# Designing a nanobody against a Chitinophaga DUF1579 domain-containing protein

Target sequence: MENNIQRLKVFEGIWQTKGTGRQEPVITVEGTDTYKWFPGGHFMEHWVDVKMGKEHMQALEMISYDPEKKQFFLQYWNNTGSMSAMHGTVEGNSWTFFSETERGTFTFSADGRQITGTWEQSEDGGKTWKPWMDMVLTKTA

Starting nanobody, numbered sequentially along the chain: QVQLVESGGGLVQAGGSLRLSCAASGFTYNAFAMYWYRQAPGKEREWVAAIYLLSGETEYADSVKGRFTISRDNAKNTVYLQMNSLKPEDTAVYYCYVGFNQRYWGQGTQVTVSA

Predicted starting complex, target first:
């Protein structure tokens, strides 16, 4: 029942990713998200390799767990030179990833082979949240 | 700590031209794309143009295609919108926007096109 880094096992593998933005210009996302354990089992690597609209985006995300705060910590770098960080929590089969202005809610299917989710943003310090991207990931390996 | 400051708006007669500038400061890494949006009184904010950082490609809303040009000066960290053949329906507050997964808006600059 206790959350720890091993909860990330549900992500392990290769996923085919489809996403659709809600803002104009409407951006579609298609590609691959790959999760694998970093040697030692204390961190999970998340590799993003997608086409976002007209751009080929590649990113590395490293995921760790803070047992004192009972939260995951996600650090992200991409091929535009951008970097960011988020926190994560999980309840049952639903994961929430968030920063001050972004929040993603992702839910695993019962068989663990599909993830559906929505990214939201806040312009008012978290008082209201607007969806901006819908995502479906389907496990392929 | 990204700040976007638009300038170059004003009053112009139909058929005229304006060039908007958006100076970006405070960020150490470039956004995925930079955009112009506009909002006329009583209407929803609408997308006008985009420039994508990796490819350098540009994209335009149908209503401005052939009349507006978005460009970027990487050395000055500035995005421009050259607006030609302006029409009264182009009247709006124009906003610079840095987005996709990081969403920063400028304050806006008013463009008014008189008949």
């Amino acid at each position: 029942m206790e959350n720890n880094i091993q909860r990330l096992k549900v992500f392990e593998g290769i996923w085919q990713t489809k996403g659709t933005g809600r803002q104009e210009p409407v951006i579609t996302v298609e590609g691959t998200d790959t999760y694998k354990w970093f040697p030692g089992g204390h961190f999970m690597e998340h590799w993003v390799d997608v086409k976002m609209g007209k751009e080929h985006m590649q990113a590395l995300e490293m995921i760790s767990y803070d047992p004192e705060k009972k939260q995951f910590f996600l650090q992200y770098w991409n091929n535009t030179g951008s970097m960011s960080a988020m926190h994560g929590t999980v309840e049952g089969n639903s994961w929430t990833f968030f920063s001050e202005t972004e929040r993603g809610t992702f839910t695993f299917s019962a068989d663990g082979r599909q993830i559906t989710g929505t990214w939201e943003q806040s312009e008012d310090g978290g008082k209201t949240w607007k969806p901006w991207m819908d995502m479906v990931l389907t496990k392929t390996a | 700590q990204v700040q976007l400051v638009e300038s170059g708006g004003g009053l112009v007669q139909a058929g005229g031209s304006l060039r908007l500038s958006c100076a970006a400061s405070g960020f150490t890494y470039n956004a995925f794309a930079m955009y112009w949006y506009r909002q006329a009184p009583g209407k929803e904010r609408e997308w006008v143009a985009a420039i994508y950082l990796l490819s350098g490609e540009t994209e335009y809303a149908d209503s401005v295609k052939g009349r507006f040009t978005i460009s970027r000066d990487n050395a000055k960290n500035t995005v421009y919108l050259q607006m030609n053949s302006l029409k009264p329906e182009d009247t709006a507050v124009y906003y610079c926007y840095v987005g996709f997964n990081q969403r920063y808006w400028g304050q806006g600059t008013q463009v008014t096109v008189s008949a």

All structures and binding effects described here are computational predictions, not measurements.

## Y52I

Y52I, in CDR2, is predicted to be strongly deleterious. In the starting design, the nanobody's Tyr52 rests against the target's Glu55. With isoleucine there, no reliable binding arrangement emerges. A short, branched side chain may be unable to replace the broad face of the ring, though there are no new contacts to inspect. The starting design remains the current lead.

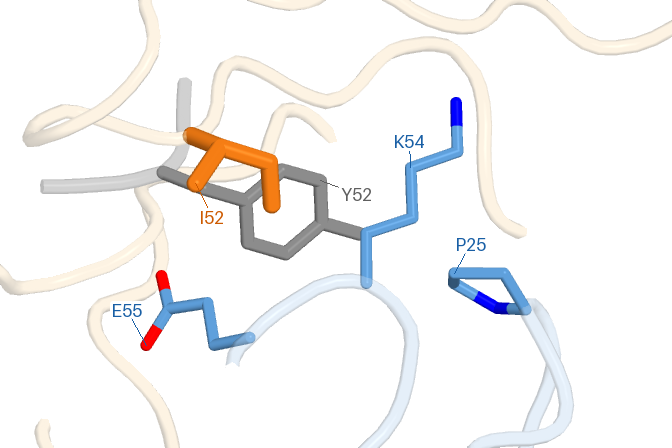
Y52I near the target's Pro25, Lys54 and Glu55, with the old side chain in gray, the new one in orange and target residues in blue. Dashes in these pictures mark polar contacts in a single prediction; the text follows the consensus of the predictions, so the two can differ.

## R103H

With R103H in CDR3, predicted affinity rises. Arg103 lies against the target's Gln121 and hydrogen-bonds to it. Histidine keeps both interactions, adds a hydrogen bond to Glu102, and fits against Glu102 and Trp132. Its compact ring offers polar nitrogens and a flat surface together, which plausibly suits this mixed polar and aromatic patch. This variant becomes the current lead.

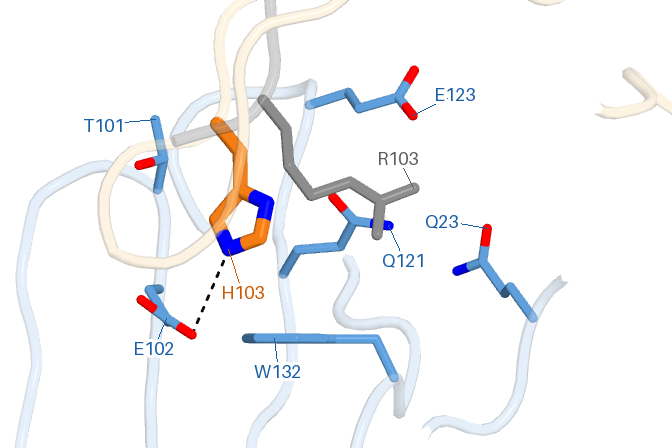
R103H among target residues including Glu102, Gln121 and Trp132.

## N30Q

The CDR1 mutation N30Q is predicted to be neutral. Asn30 only grazes the target's Thr80, while the longer glutamine forms a hydrogen bond with it involving the backbone. The nanobody's Leu54 also settles against the target's Glu55. An exposed hydrogen bond often just replaces one with water, which may explain the lack of gain. Asn30 stays.

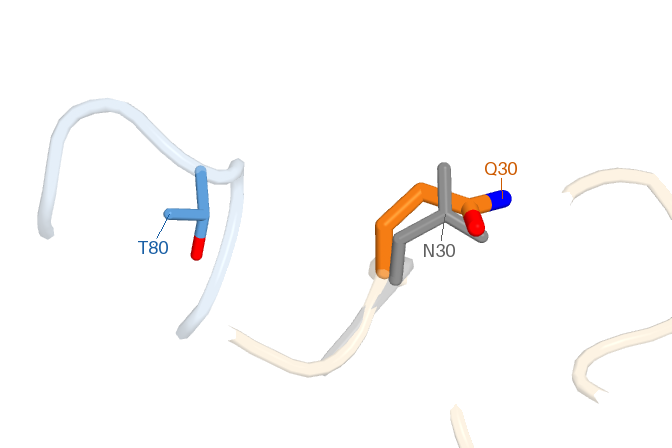
N30Q beside the target's Thr80.

## Y97G

Y97G, at the base of CDR3, comes out level in the prediction. Glycine loses the hydrogen bond from Tyr97 to the target's Gln121, and the pose shifts. The nanobody's Asn101 now bonds to Gln121 and leans on Trp132, while its Leu53, His103 and Trp105 each give up some packing. These trades may roughly cancel, and the mutation is not kept.

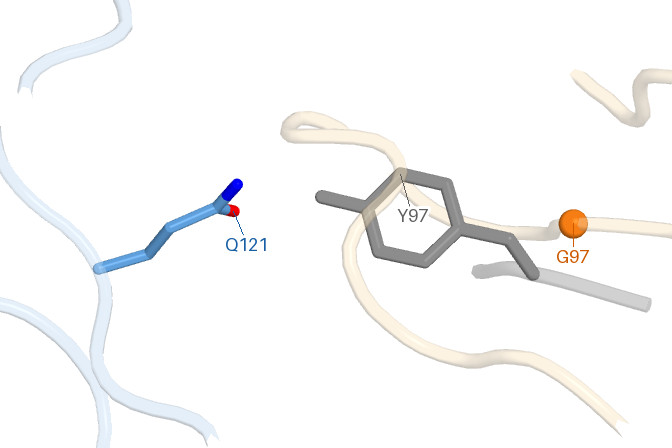
Y97G near the target's Gln121.

## F32K and H103R

Combining F32K in CDR1 with H103R in CDR3 puts the variant far behind in the prediction. In the current lead, Phe32 nestles among the target's Met52, Glu55, Met57 and Thr80, and His103 engages Glu102, Gln121 and Trp132. The variant yields no trustworthy complex.

H103R merely restores the starting residue, which did support an interface, so suspicion falls on Lys32. Placing a charge against the target's methionines is probably costly. Both mutations are discarded.

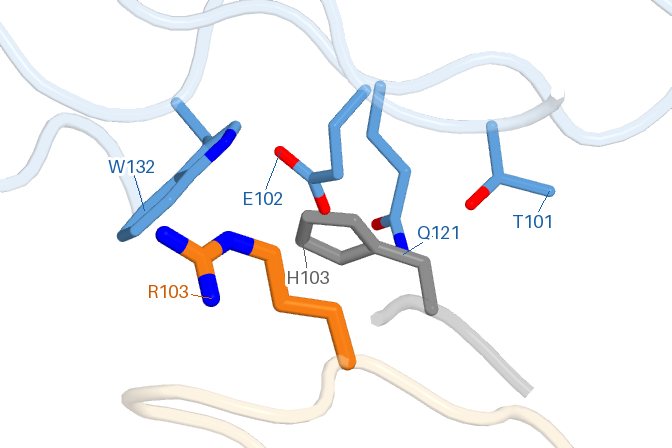
H103R with the target's Thr101, Glu102, Gln121 and Trp132.

## Y29F

Predicted affinity is essentially unchanged by Y29F in CDR1. Tyr29 lies along the target's Gly81 and Ser82, whereas phenylalanine, lacking the hydroxyl, makes no lasting contact. Meanwhile the nanobody's Phe27 comes to rest on the target's Met83. The loop seems able to exchange one peripheral contact for another. The current lead keeps Tyr29.

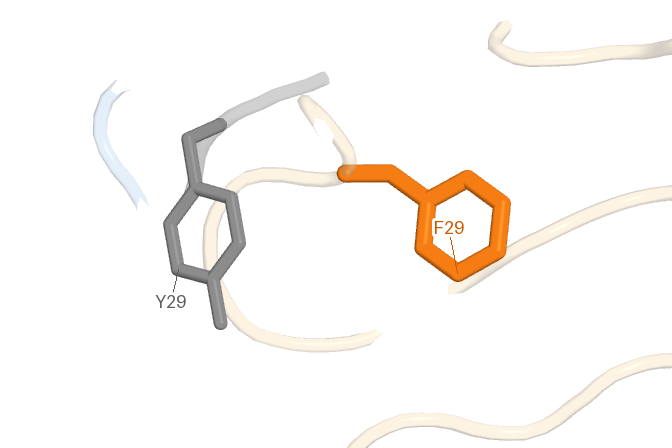
Y29F, with the old binder laid onto the new pose and no target residue close enough to be drawn.

## F32L and E57D

The variant carrying F32L and the CDR2 mutation E57D underperforms in silico. Leu32 still meets the target's Met52 and Glu55 and picks up Ile27, but loses Met57 and Thr80. Asp57, shorter than glutamate, only brushes the target's Lys54, where Glu57 forms a salt bridge. The nanobody's Leu53 also leaves Thr80, and its Leu54 loses a backbone hydrogen bond to Glu55. Either shortened side chain could be responsible, and neither is retained.

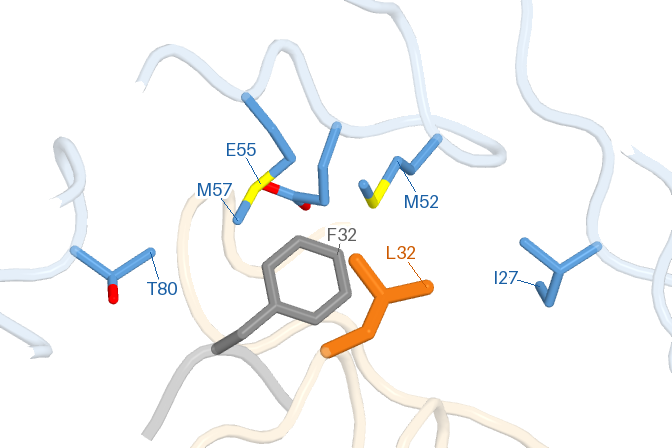
F32L amid the target's Ile27, Met52, Glu55, Met57 and Thr80.

## S55Y

For S55Y in CDR2, the predicted effect is negative. Ser55 holds the target's Glu55 through both backbone and side-chain hydrogen bonds. Tyrosine preserves the backbone bond but replaces the other with simple packing, and the nanobody's Glu57 loses its salt bridge to Lys54. A small hydroxyl side chain appears better placed to meet the carboxylate than a bulky ring. Ser55 stays.

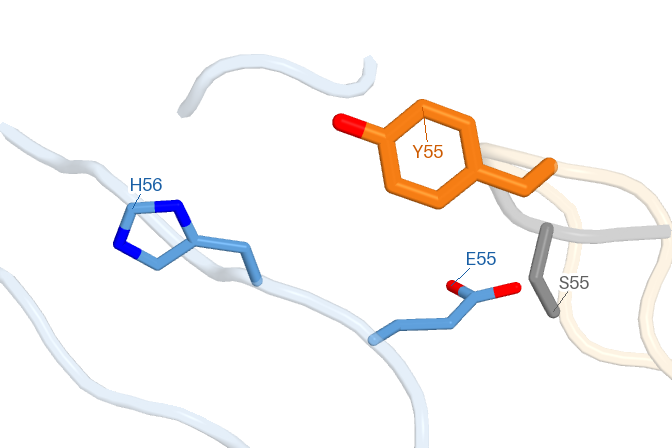
S55Y next to the target's Glu55 and His56.

## Y29L and F32Y

Together, Y29L and F32Y in CDR1 are predicted to be neutral. Leu29 lets go of the target's Gly81 and Ser82, and Tyr32 does not consistently touch the methionine patch that Phe32 occupies. The nanobody's Leu54 gains contact with Glu55, while His103 loses its hydrogen bond to Gln121. The contacts do not explain why so much loss is tolerated. The current lead is unchanged.

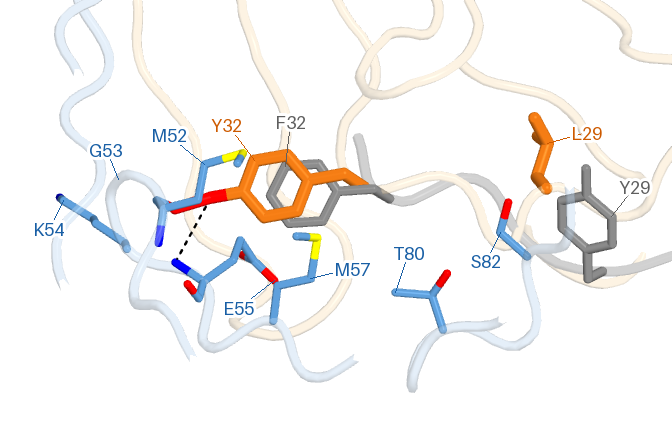
F32Y and Y29L, with target residues including Met52, Glu55, Met57, Thr80 and Ser82.

## F100G

F100G in CDR3 performs about as well as the current lead in silico. Phe100 covers the target's Met52 and Met57, while glycine makes only glancing contact with Glu102 and Trp132. The nanobody's Phe32 and Tyr52 now reach Ile27 and its Leu54 meets Glu55, although Phe32 leaves Met57 and Leu53 leaves Thr80. This repacking may make up for the missing ring. The mutation is not adopted.

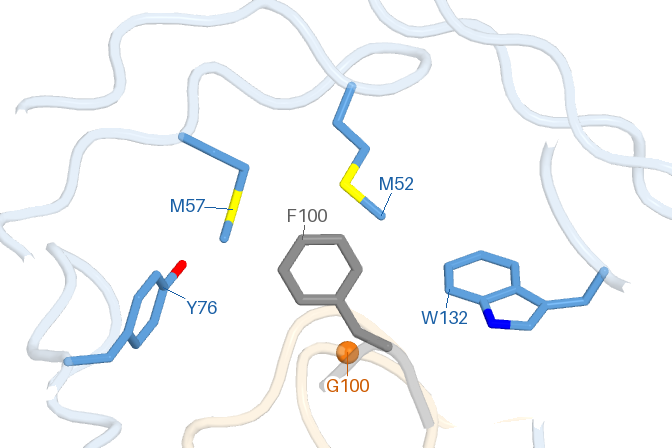
F100G with the target's Met52, Met57, Tyr76 and Trp132.

## E59D

E59D in CDR2 leaves predicted affinity where it was. Glu59 hardly reaches the target's Pro25, and the shorter aspartate has no persistent partner. With the charge preserved and so little contact at stake, a neutral result is unsurprising. Glu59 remains.

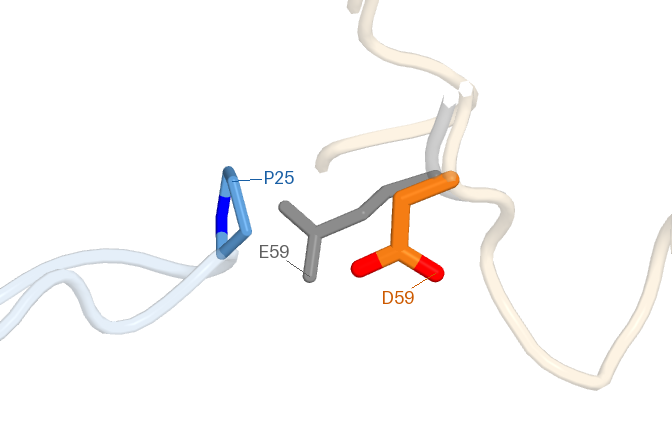
E59D near the target's Pro25.

## N101R

The CDR3 mutation N101R comes out ahead in the prediction. Asn101 hydrogen-bonds to the target's Ser84. Arginine keeps that bond, forms a salt bridge with Glu61, lies against Tyr76 and Met86, and adds a backbone hydrogen bond with Glu102. Its long stem can cover nonpolar surface while its charged tip reaches the acid.

That fit apparently outweighs the hydrogen bonds lost from the nanobody's His103 to Gln121 and from Trp105 to Glu123. Arg101 joins His103 in the current lead.

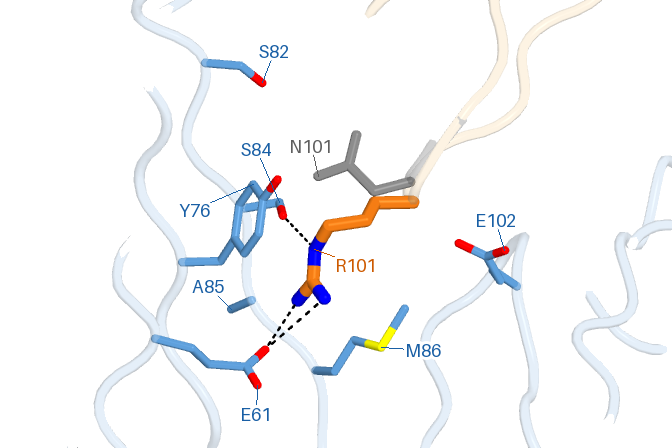
N101R among target residues including Glu61, Tyr76, Ser84, Met86 and Glu102.

## T28I and F32L

When T28I and F32L are made together in CDR1, predicted affinity falls. Neither threonine nor isoleucine at position 28 engages the target, and Leu32 touches the same target residues as Phe32: Ile27, Met52, Glu55 and Met57. Elsewhere, the nanobody's Tyr52 gains contact with Gly53 and Lys54, but Glu57 loses its salt bridge and Arg101 its hydrogen bonds to Ser84 and Glu102.

Both variants containing Leu32 fall behind, suggesting that leucine supports the surrounding interface less well, although it is never tested alone. Neither mutation is kept.

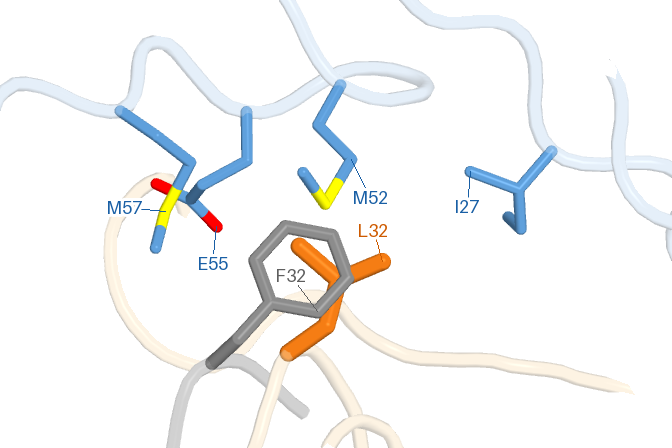
F32L against the target's Ile27, Met52, Glu55 and Met57.

## F27Y and L53Y

The pairing of F27Y in CDR1 with L53Y in CDR2 outperforms the current lead in silico. Phe27 only skims the target's Met83, whereas Tyr27 sits against it. Tyr53 contacts the target's Thr80, as Leu53 does, but offers a broader face. Tyrosine may suit these partly exposed sites because its ring can pack while its hydroxyl stays in water. The credit cannot be divided, and both mutations enter the current lead.

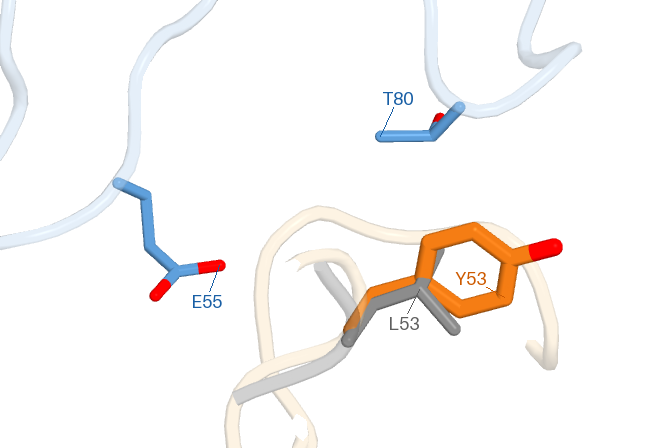
L53Y with the target's Glu55 and Thr80.

## T28I and E57A

The predicted effect of T28I with E57A is neutral. Ile28 again stays clear of the target, and Ala57 gives up the salt bridge to the target's Lys54. The nanobody's Tyr27 and Asn30 gain contacts with Ser82, while its Gln102 loses touch with Ser84.

The salt bridge therefore looks dispensable, at least in this setting. Seeing T28I tolerated and Glu57 replaced also strengthens the case against Leu32 in the earlier pairs. Neither mutation is carried forward.

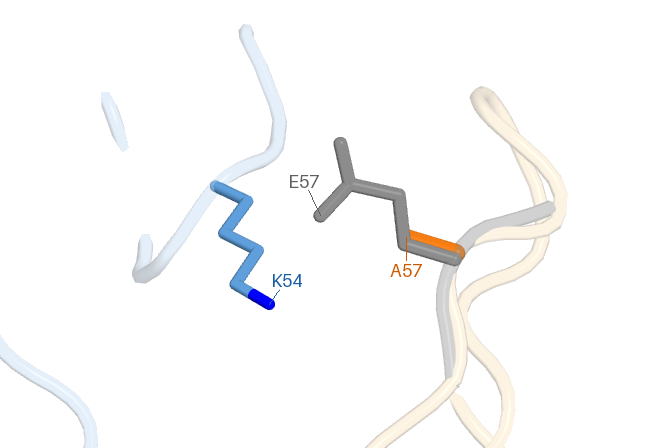
E57A near the target's Lys54.

## F100D

F100D in CDR3 comes out neither ahead nor behind in the prediction. Aspartate exchanges the contact between Phe100 and the target's Met52 for a hydrogen bond to Ser82, while the nanobody's Arg101 loses its hydrogen bonds to Ser84 and Glu102. Since glycine is also tolerated, position 100 seems not to need a hydrophobic ring. Phe100 stays.

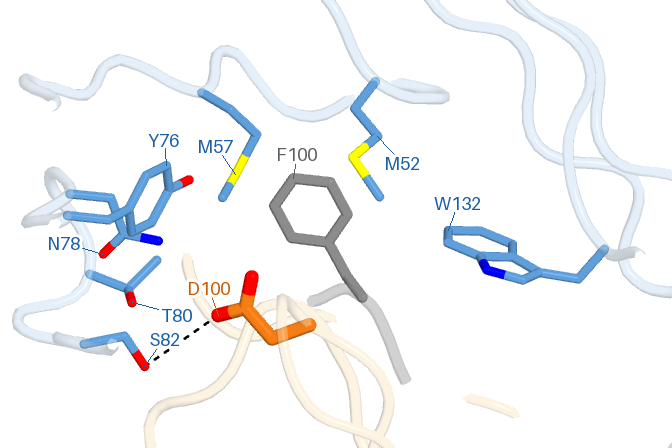
F100D with target residues including Met52, Met57, Tyr76 and Ser82.

## The final design

The best design overall carries F27Y, L53Y, N101R and R103H. It comes out far ahead of the starting nanobody in the prediction, and its interface is modelled with confidence.

Final sequence: QVQLVESGGGLVQAGGSLRLSCAASGYTYNAFAMYWYRQAPGKEREWVAAIYYLSGETEYADSVKGRFTISRDNAKNTVYLQMNSLKPEDTAVYYCYVGFRQHYWGQGTQVTVSA

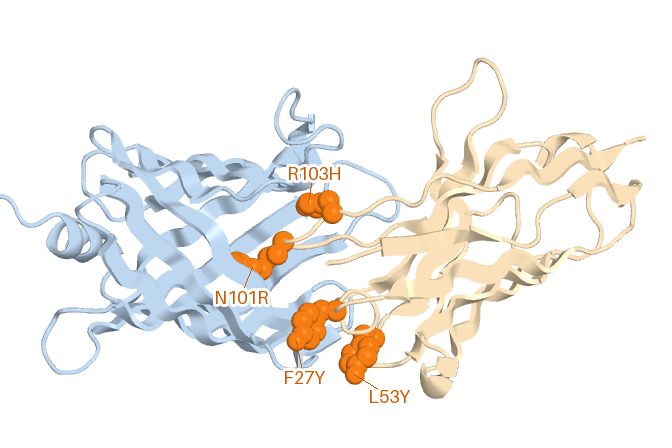
The final complex, with the target in pale blue, the binder in pale orange and the side chains that differ from the start as orange spheres.

## What this target wants from a binder

In CDR3, the predictions favor side chains that combine packing with polar interactions. A long, positive arginine at binder position 101 reaches the target's Glu61 while covering Tyr76 and Met86. A compact histidine at 103 fits among Thr101, Glu102, Gln121 and Trp132.

Around the target's Glu55, they favor the binder's aromatic Tyr52, the backbone hydrogen bond from Leu54 and a small, hydrogen-bonding Ser55. The neighboring patch of Ile27, Met52 and Met57 suits phenylalanine at binder position 32, with tyrosine tolerated in the one pairing tried. Tyrosines at 27 and 53 are favored as a pair, facing the target's Met83 and Thr80. The framework residues Tyr37, Arg45, Trp47 and Trp105 also meet the target in the model, but their importance is untested.

The predictions argue against isoleucine at binder position 52, a bulky ring at 55, and probably lysine or leucine at 32. Positions 28, 29, 30, 57, 59, 97 and 100 each accept at least one substitution with little predicted change, so they appear to offer more freedom.